The target was a DUF2442 domain-containing protein from Clostridia.

Target sequence: MVRIKAVIPKEDYMMEVMLDNGSSVSLNMKNRLGTVRFKMLADREFFQKVTTDGSLVLWGDEVEMSLSEVFQLARK

Starting minibinder sequence: PKKIIITRPDGNTLNIPKEAVIPAWDRIKNIVKSGLKLSKDQKKEVKSLLIENSPDTKPFLEDDSEMIIRVIDDGVVYTVILGN

Here is the predicted structure of the unmutated complex.
Amino acid sequence: MVRIKAVIPKEDYMMEVMLDNGSSVSLNMKNRLGTVRFKMLADREFFQKVTTDGSLVLWGDEVEMSLSEVFQLARK
Amino acid sequence: PKKIIITRPDGNTLNIPKEAVIPAWDRIKNIVKSGLKLSKDQKKEVKSLLIENSPDTKPFLEDDSEMIIRVIDDGVVYTVILGN
């Protein structure tokens, strides 16, 4: 199973999710900041504090996404 | 550099280095080199090859959206529309 190597926050609520096989996904979160789930990410400083445990994209204990969900969100 | 970049209409992108799709690299490159617009069977084959080598990408690749696929081969760029 491919794992998350790094998550890099970018300008304009873009983020790059880098995988351990060398692939990466550039995901735009801007259009999702109006949802209840992701509204906390509208705070730029909070958005920039993204981390990973190798399985999930994490912002503290408040917001998480699996790798499968990253790809699902990137389809829209 | 040798890689594949797939761009969706919303601007989200998937970057895949050759090393991540080595079994399928030459086949994908040859299909994409064939022209600006792929046949229905060619589009299906490219998506299948990508998904087989990177199954987690299936949600990114598996709809009817028009995507632009670029194959970058050491300064040469081949571009096709991948989708319905």

All structures and effects on binding were computed, and none was measured.

The predicted effect of T13I+A20S was to weaken binding, and the starting design remained the parent. Binder Thr13, in strand 2, had paired backbone to backbone with target Ser26, while the binder's loop residue Ala20 had only grazed target Asn21 and Ser23. The mutant could not be placed reliably on the target, so the loss could not be traced to a contact or to either swap.

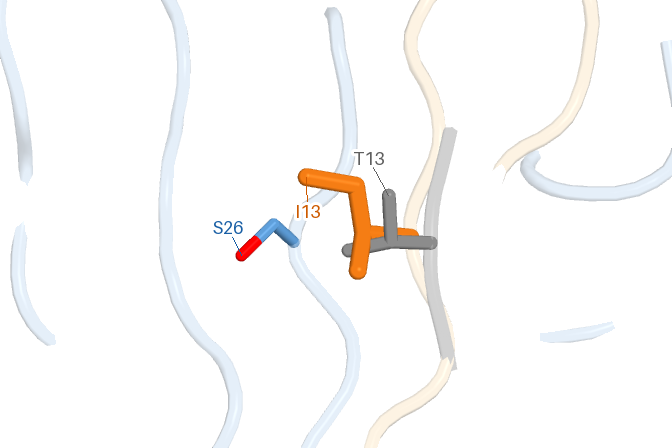
The T13I swap near target Ser26, with the old side chain in gray, the new one in orange and target residues in blue. In every panel, a dashed line is a polar contact in that particular model; the description keeps to bonds found in a majority of the models.

Owing to A20V, the modelled complex strengthened greatly. Where alanine had scarcely reached target Asn21 and Ser23, binder Val20 packed against Asn21. The added methyl groups probably closed a small gap between the binder loop and the target. This mutant became the parent.

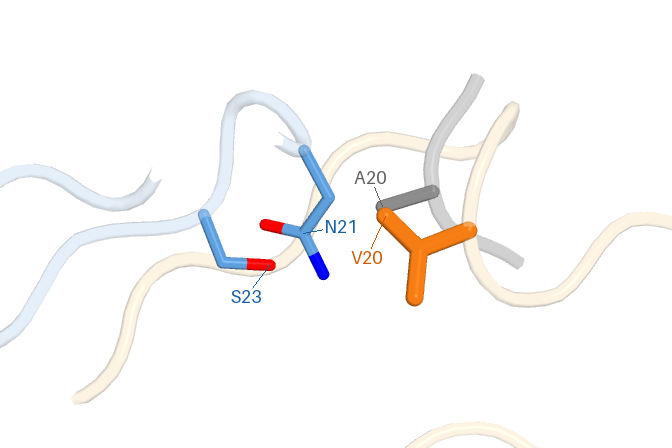
The A20V swap beside target Asn21 and Ser23.

Versus the parent, V20H+T57L was predicted to be a much weaker binder. Binder Val20 had rested against target Asn21, and binder Thr57, in helix 3, against target Phe71. Both swaps put larger side chains at existing contacts and may have crowded them, but no dependable binding mode emerged to show this. Neither was kept.

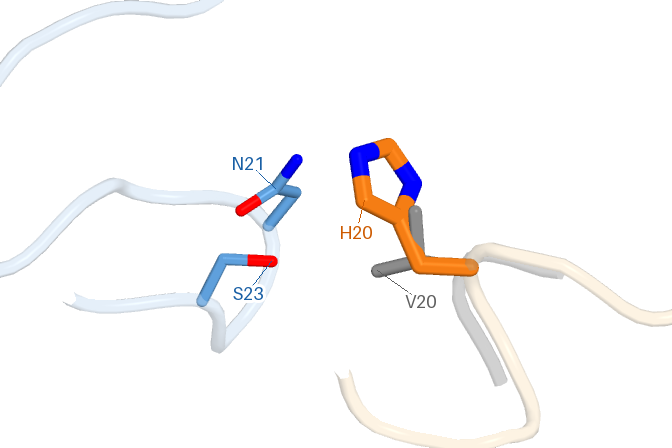
The V20H swap with target Asn21 and Ser23.

There was reason to expect that N12M made binding far weaker, and it was discarded. Binder Asn12, in strand 2, had packed against target Leu27 and Ala74 and hydrogen-bonded to the backbone of target Asn28 and Ala74. Methionine preserved the packing but lost the hydrogen bonds, suggesting that the amide served to tie a target strand and helix to the binder. Elsewhere, binder Asp10, Leu14 and Asp63 lost, respectively, a hydrogen bond to the target's Lys76 backbone, packing against its Phe71 and a salt bridge with its Arg75.

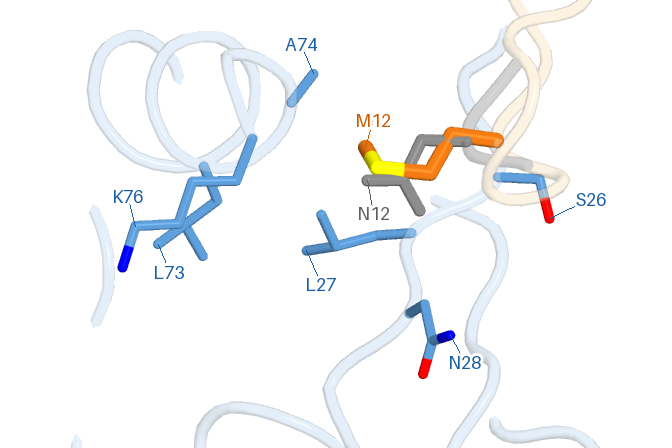
The N12M swap among target Ser26, Leu27, Asn28, Leu73, Ala74 and Lys76.

With V20H installed alone, the design was predicted to be a far inferior binder. The parent's Val20 had packed against target Asn21, whereas the mutant had no well-defined position on the target. Histidine was thus enough to cause a large loss without T57L, perhaps because its ring was too bulky for the site. Valine was retained.

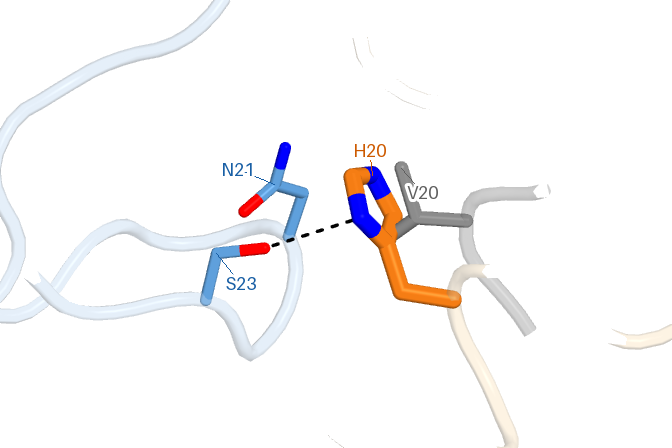
The single V20H swap next to target Asn21 and Ser23.

What V20L did to computed binding was weaken it sharply. Leucine is hydrophobic like the valine that had contacted target Asn21, yet this mutant also gave no trustworthy complex and was dropped. Binder position 20 therefore seemed to select for shape: alanine was probably too short, and leucine and histidine too large, while the compact, β-branched valine fitted.

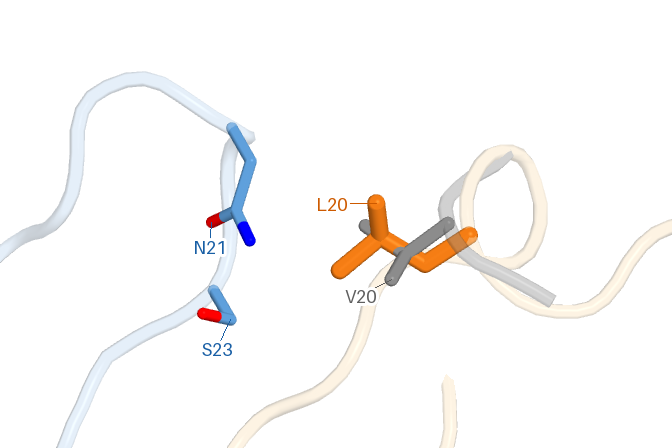
The V20L swap alongside target Asn21 and Ser23.

As a result of T13N, the predicted complex weakened, and the parent kept threonine. Binder Asn13 maintained the backbone pairing with target Ser26 and added further hydrogen bonding to that residue. Binder Phe60 also gained packing against target Val25, while binder Asp10 lost its hydrogen bond to the backbone of target Lys76. These mixed changes did not clearly explain the outcome.

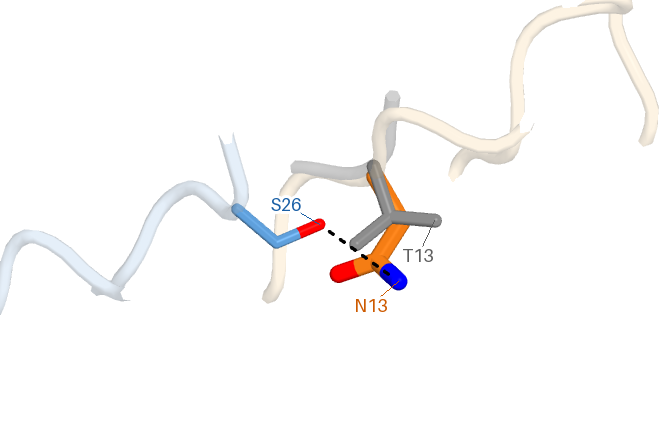
The T13N swap opposite target Ser26.

Compared with the parent, N15I+D56E was the stronger binder in the prediction, and both swaps were carried forward. In helix 3, binder Asp56 had only brushed target Met1, Val2, Leu67 and Phe71. Glu56, longer by a methylene, packed against Val2, Leu67 and Phe71 and hydrogen-bonded to target Asn21. In strand 2, binder Ile15 paired with the backbone of target Ser24 just as asparagine had. Binder Thr13 gained a hydrogen bond to target Ser26 and binder Phe60 reached target Val25, although binder Asn12 lost its packing against target Leu27. The reach of glutamate offered a plausible explanation, but neither swap was tested alone.

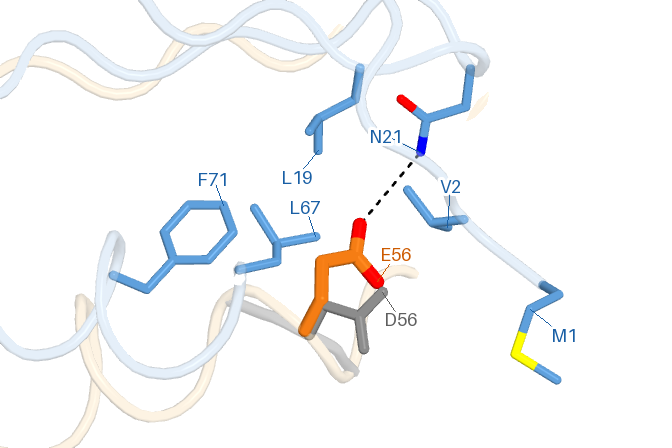
The D56E swap amid target Met1, Val2, Leu19, Asn21, Leu67 and Phe71.

N12Y+I15T was expected to make binding much weaker and was not adopted. Binder Tyr12 packed against target Leu27, Leu73 and Ala74 and still bonded to the target's Asn28 backbone, but it exchanged asparagine's hydrogen bond to Ala74 for one to Leu73. Binder Thr15 kept the pairing with target Ser24, while the recently gained contacts of binder Thr13 and Phe60 disappeared. As with methionine, packing at position 12 may have been a poor substitute for asparagine's bonding geometry, though I15T could also have contributed.

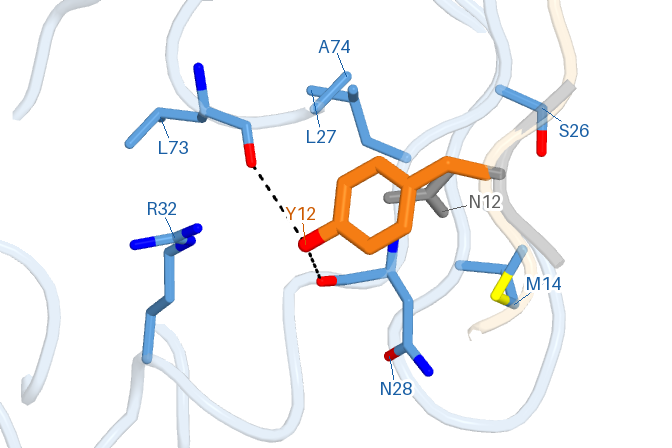
The N12Y swap with target Met14, Ser26, Leu27, Asn28, Arg32, Leu73 and Ala74.

With I15L in place, the design was modelled as a roughly equivalent binder, so Ile15 stayed. Both residues paired with target Ser24 through the backbone, which probably explained the tolerance for a similar side chain. Binder Asn12 regained its packing against target Leu27, and binder Thr13 lost its additional hydrogen bond to target Ser26.

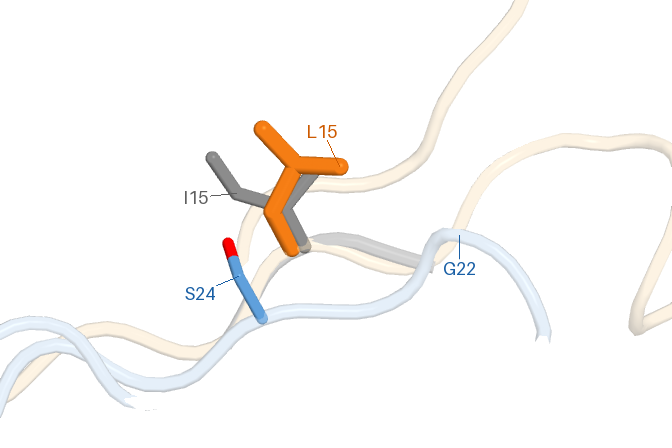
The I15L swap near target Gly22 and Ser24.

The computed effect of V20Y+P59L was to weaken binding severely. In the parent, binder Val20 had contacted target Asn21, and binder Pro59, in helix 3, had lain against target Phe71 and Gln72 while its backbone bonded to target Arg75. The mutant's placement was too uncertain to interpret, and it was set aside. The result fitted the poor showing of other large residues at position 20, but left the separate effect of P59L unknown.

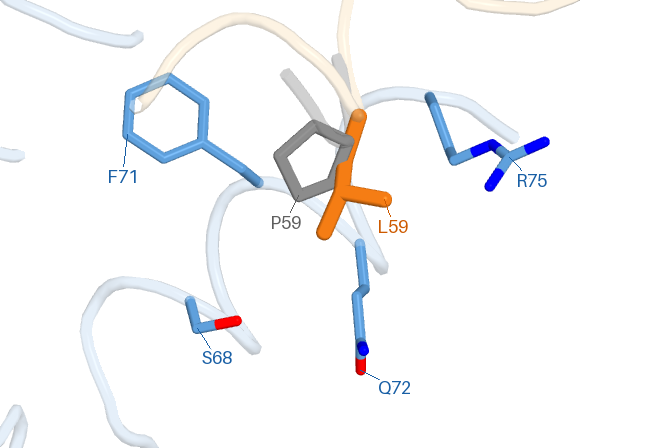
The P59L swap facing target Ser68, Phe71, Gln72 and Arg75.

Because of R8E, the modelled complex became far weaker, and arginine was retained. Binder Arg8, in strand 1, had packed against target Arg75 and hydrogen-bonded to its backbone. Glu8 touched target Arg75 and Lys76 and bonded to the Lys76 backbone instead. Binder Asp10 and Asp63 gained contacts, but binder Thr13, Pro59 and Phe60 lost interactions with target Ser26, Arg75 and Val25, respectively. An acid might seem suited to this basic stretch of the target, yet a carboxylate cannot donate a hydrogen bond to a backbone carbonyl as arginine can, and this may have shifted the interface.

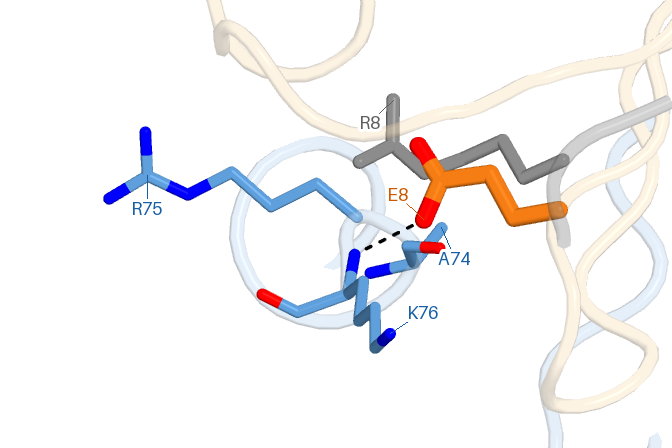
The R8E swap beside target Ala74, Arg75 and Lys76.

Relative to the parent, T13D+L14P was predicted to bind far more weakly and was rejected. Binder Thr13 had paired with target Ser26, and binder Leu14 had packed against target Phe71. No reliable arrangement was obtained for the mutant. Proline lacks a backbone NH and fits β-strands poorly, and aspartate also has a low strand propensity, so either swap could have disrupted strand 2.

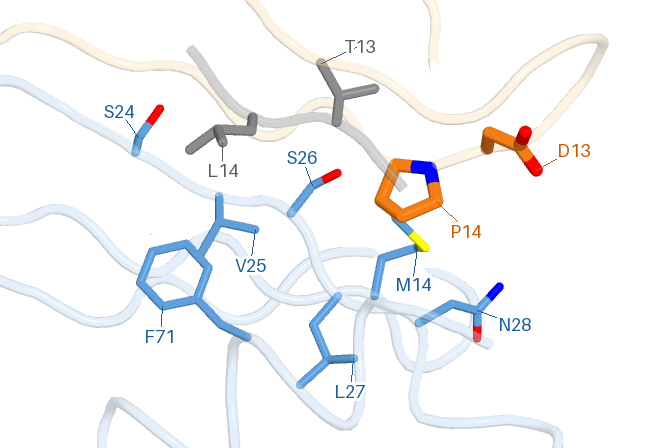
T13D+L14P laid onto the parent's pose, with target Met14, Ser24, Val25, Ser26, Leu27, Asn28 and Phe71.

There were grounds to expect that D10S made binding stronger, and this mutant became the parent. The binder's loop residue Asp10 had packed against target Lys76, whereas Ser10 hydrogen-bonded to the Lys76 backbone. Binder Asn12 gained packing against target Ser26, as did binder Asp63 against target Arg75. A small, neutral hydroxyl may have suited the backbone at this end of the target chain better than a carboxylate did.

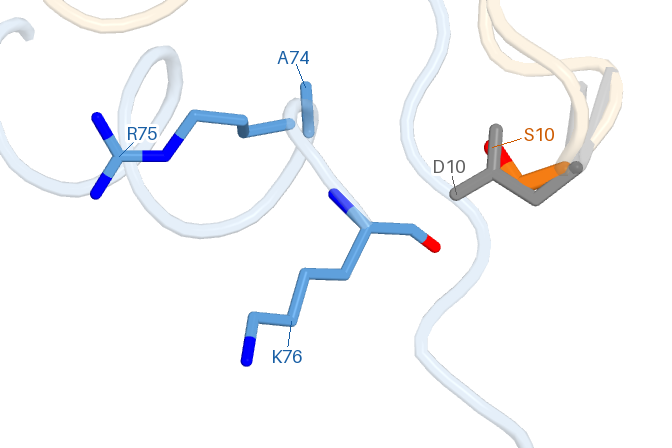
The D10S swap next to target Ala74, Arg75 and Lys76.

Carrying I15V+F60I, the design was predicted to be an inferior binder, and neither swap was kept. Binder Val15 preserved the pairing with target Ser24. In helix 3, binder Phe60 had spanned target Val25, Phe71 and Ala74, but Ile60 no longer reached Val25. Binder Asn12 and Thr13 also lost contacts with target Ser26, and binder Glu56 with target Val2, while binder Arg8 gained packing against target Lys76. Removal of the aromatic ring from a hydrophobic patch was a likely cause, although it was not isolated.

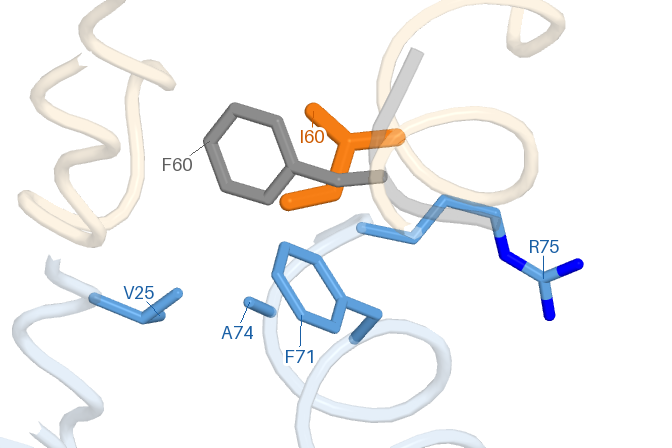
The F60I swap among target Val25, Phe71, Ala74 and Arg75.

What L14H+E62R did to predicted binding was leave it about as it was, and the parent stood. Binder His14 kept leucine's packing against target Phe71 and added a hydrogen bond to the backbone of target Ser24. In helix 3, binder Glu62 had formed a salt bridge with target Arg75, which Arg62 hardly touched. Binder Phe60 gained contact with that arginine, while binder Asn12, Thr13 and Thr57 lost contacts. The swaps may have offset each other, or each may have mattered little.

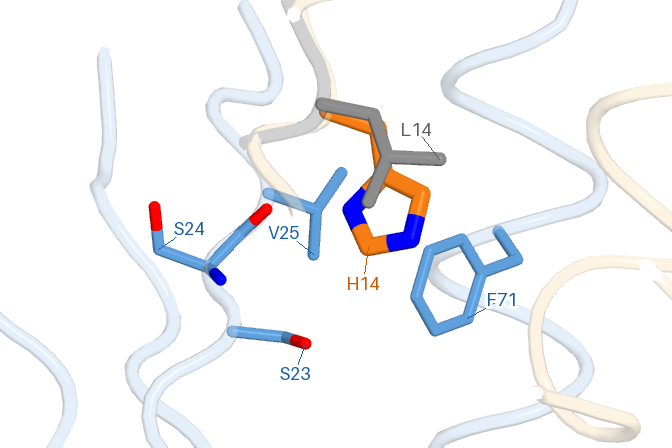
The L14H swap with target Ser23, Ser24, Val25 and Phe71.

Owing to L14F+E56R, the computed complex weakened greatly, and the mutant was discarded. Binder Phe14 packed against target Ser23, Ser24 and Val25 as well as Phe71. Binder Arg56 still lay against target Leu67 and Phe71, but gave up glutamate's contacts with target Val2 and Asn21 and bonded to target Ser68. Binder Asn12, Thr13 and Thr57 lost the same contacts as in the near-neutral L14H+E62R, so those losses alone seemed insufficient. Crowding by phenylalanine, the charge reversal at position 56, or both may have been responsible.

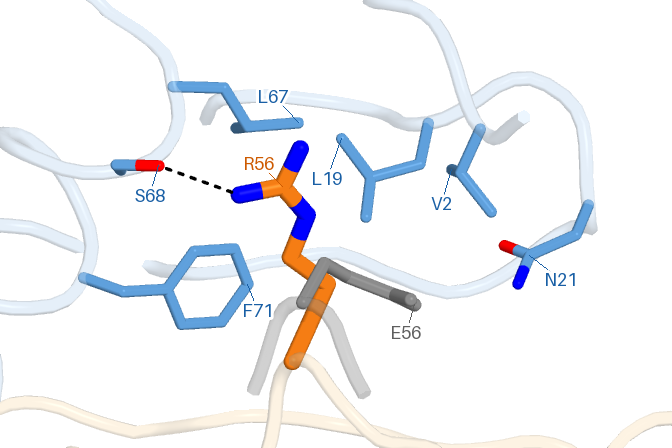
The E56R swap amid target Val2, Leu19, Asn21, Leu67, Ser68 and Phe71.

Versus the current parent, T13N was predicted to be about as good a binder, and it was not carried forward. Binder Asn13 reproduced threonine's hydrogen bonding to target Ser26, with no changes elsewhere. The same swap had been unfavorable before N15I+D56E and D10S were introduced, so its effect apparently depended on the surrounding sequence.

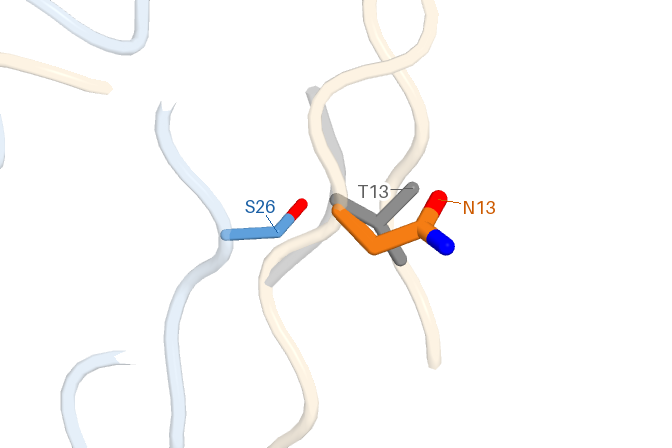
The T13N swap beside target Ser26.

The best design overall was D10S+N15I+A20V+D56E. It had a confidently modelled interface and was predicted to bind far more strongly than the starting design.

Final sequence: PKKIIITRPSGNTLIIPKEVVIPAWDRIKNIVKSGLKLSKDQKKEVKSLLIENSPETKPFLEDDSEMIIRVIDDGVVYTVILGN

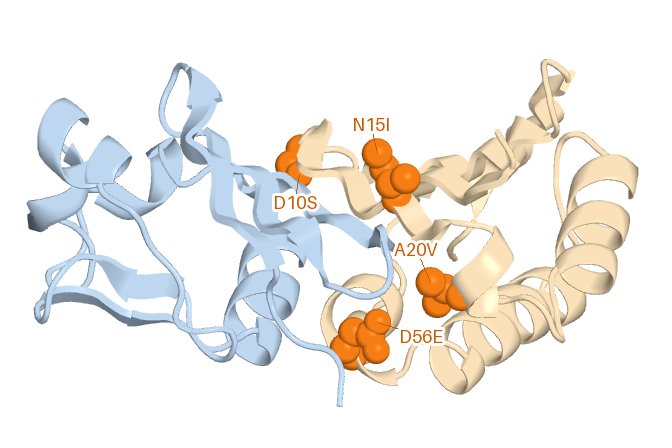
The whole final complex, with the target in pale blue, the binder in pale orange and side chains that differ from the start as orange spheres.

Taken together, the predictions favored a binder whose strand 2 paired with target Ser24 and Ser26 through the backbone of positions 15 and 13. Isoleucine or leucine served at 15, and threonine was the more dependable choice at 13. At one end of this strand, the preferred binder residues hydrogen-bonded to the target backbone: Asn12 to Asn28 and Ala74, Arg8 to Arg75, and a small, neutral Ser10 to Lys76. At the other, binder Pro17 covered target Gly22 and Ser23, and a compact valine at binder position 20 met target Asn21.

The favored designs also surrounded target Phe71 with binder Leu14 and the helix 3 residues Glu56, Thr57, Pro59 and Phe60, while binder Glu62 formed a salt bridge with target Arg75. Paired swaps suggested, less firmly, a preference for glutamate at 56 to reach target Val2 and Asn21, and for an aromatic ring at 60 to reach target Val25. The predictions argued most clearly against residues larger than valine at 20, loss of the amide at 12 and an acid at 8. They also disfavored the combinations that placed aspartate and proline in strand 2, or phenylalanine at 14 with arginine at 56. Side chains that fitted the available space and preserved hydrogen bonds to the target backbone generally fared better than those that merely touched more of the target.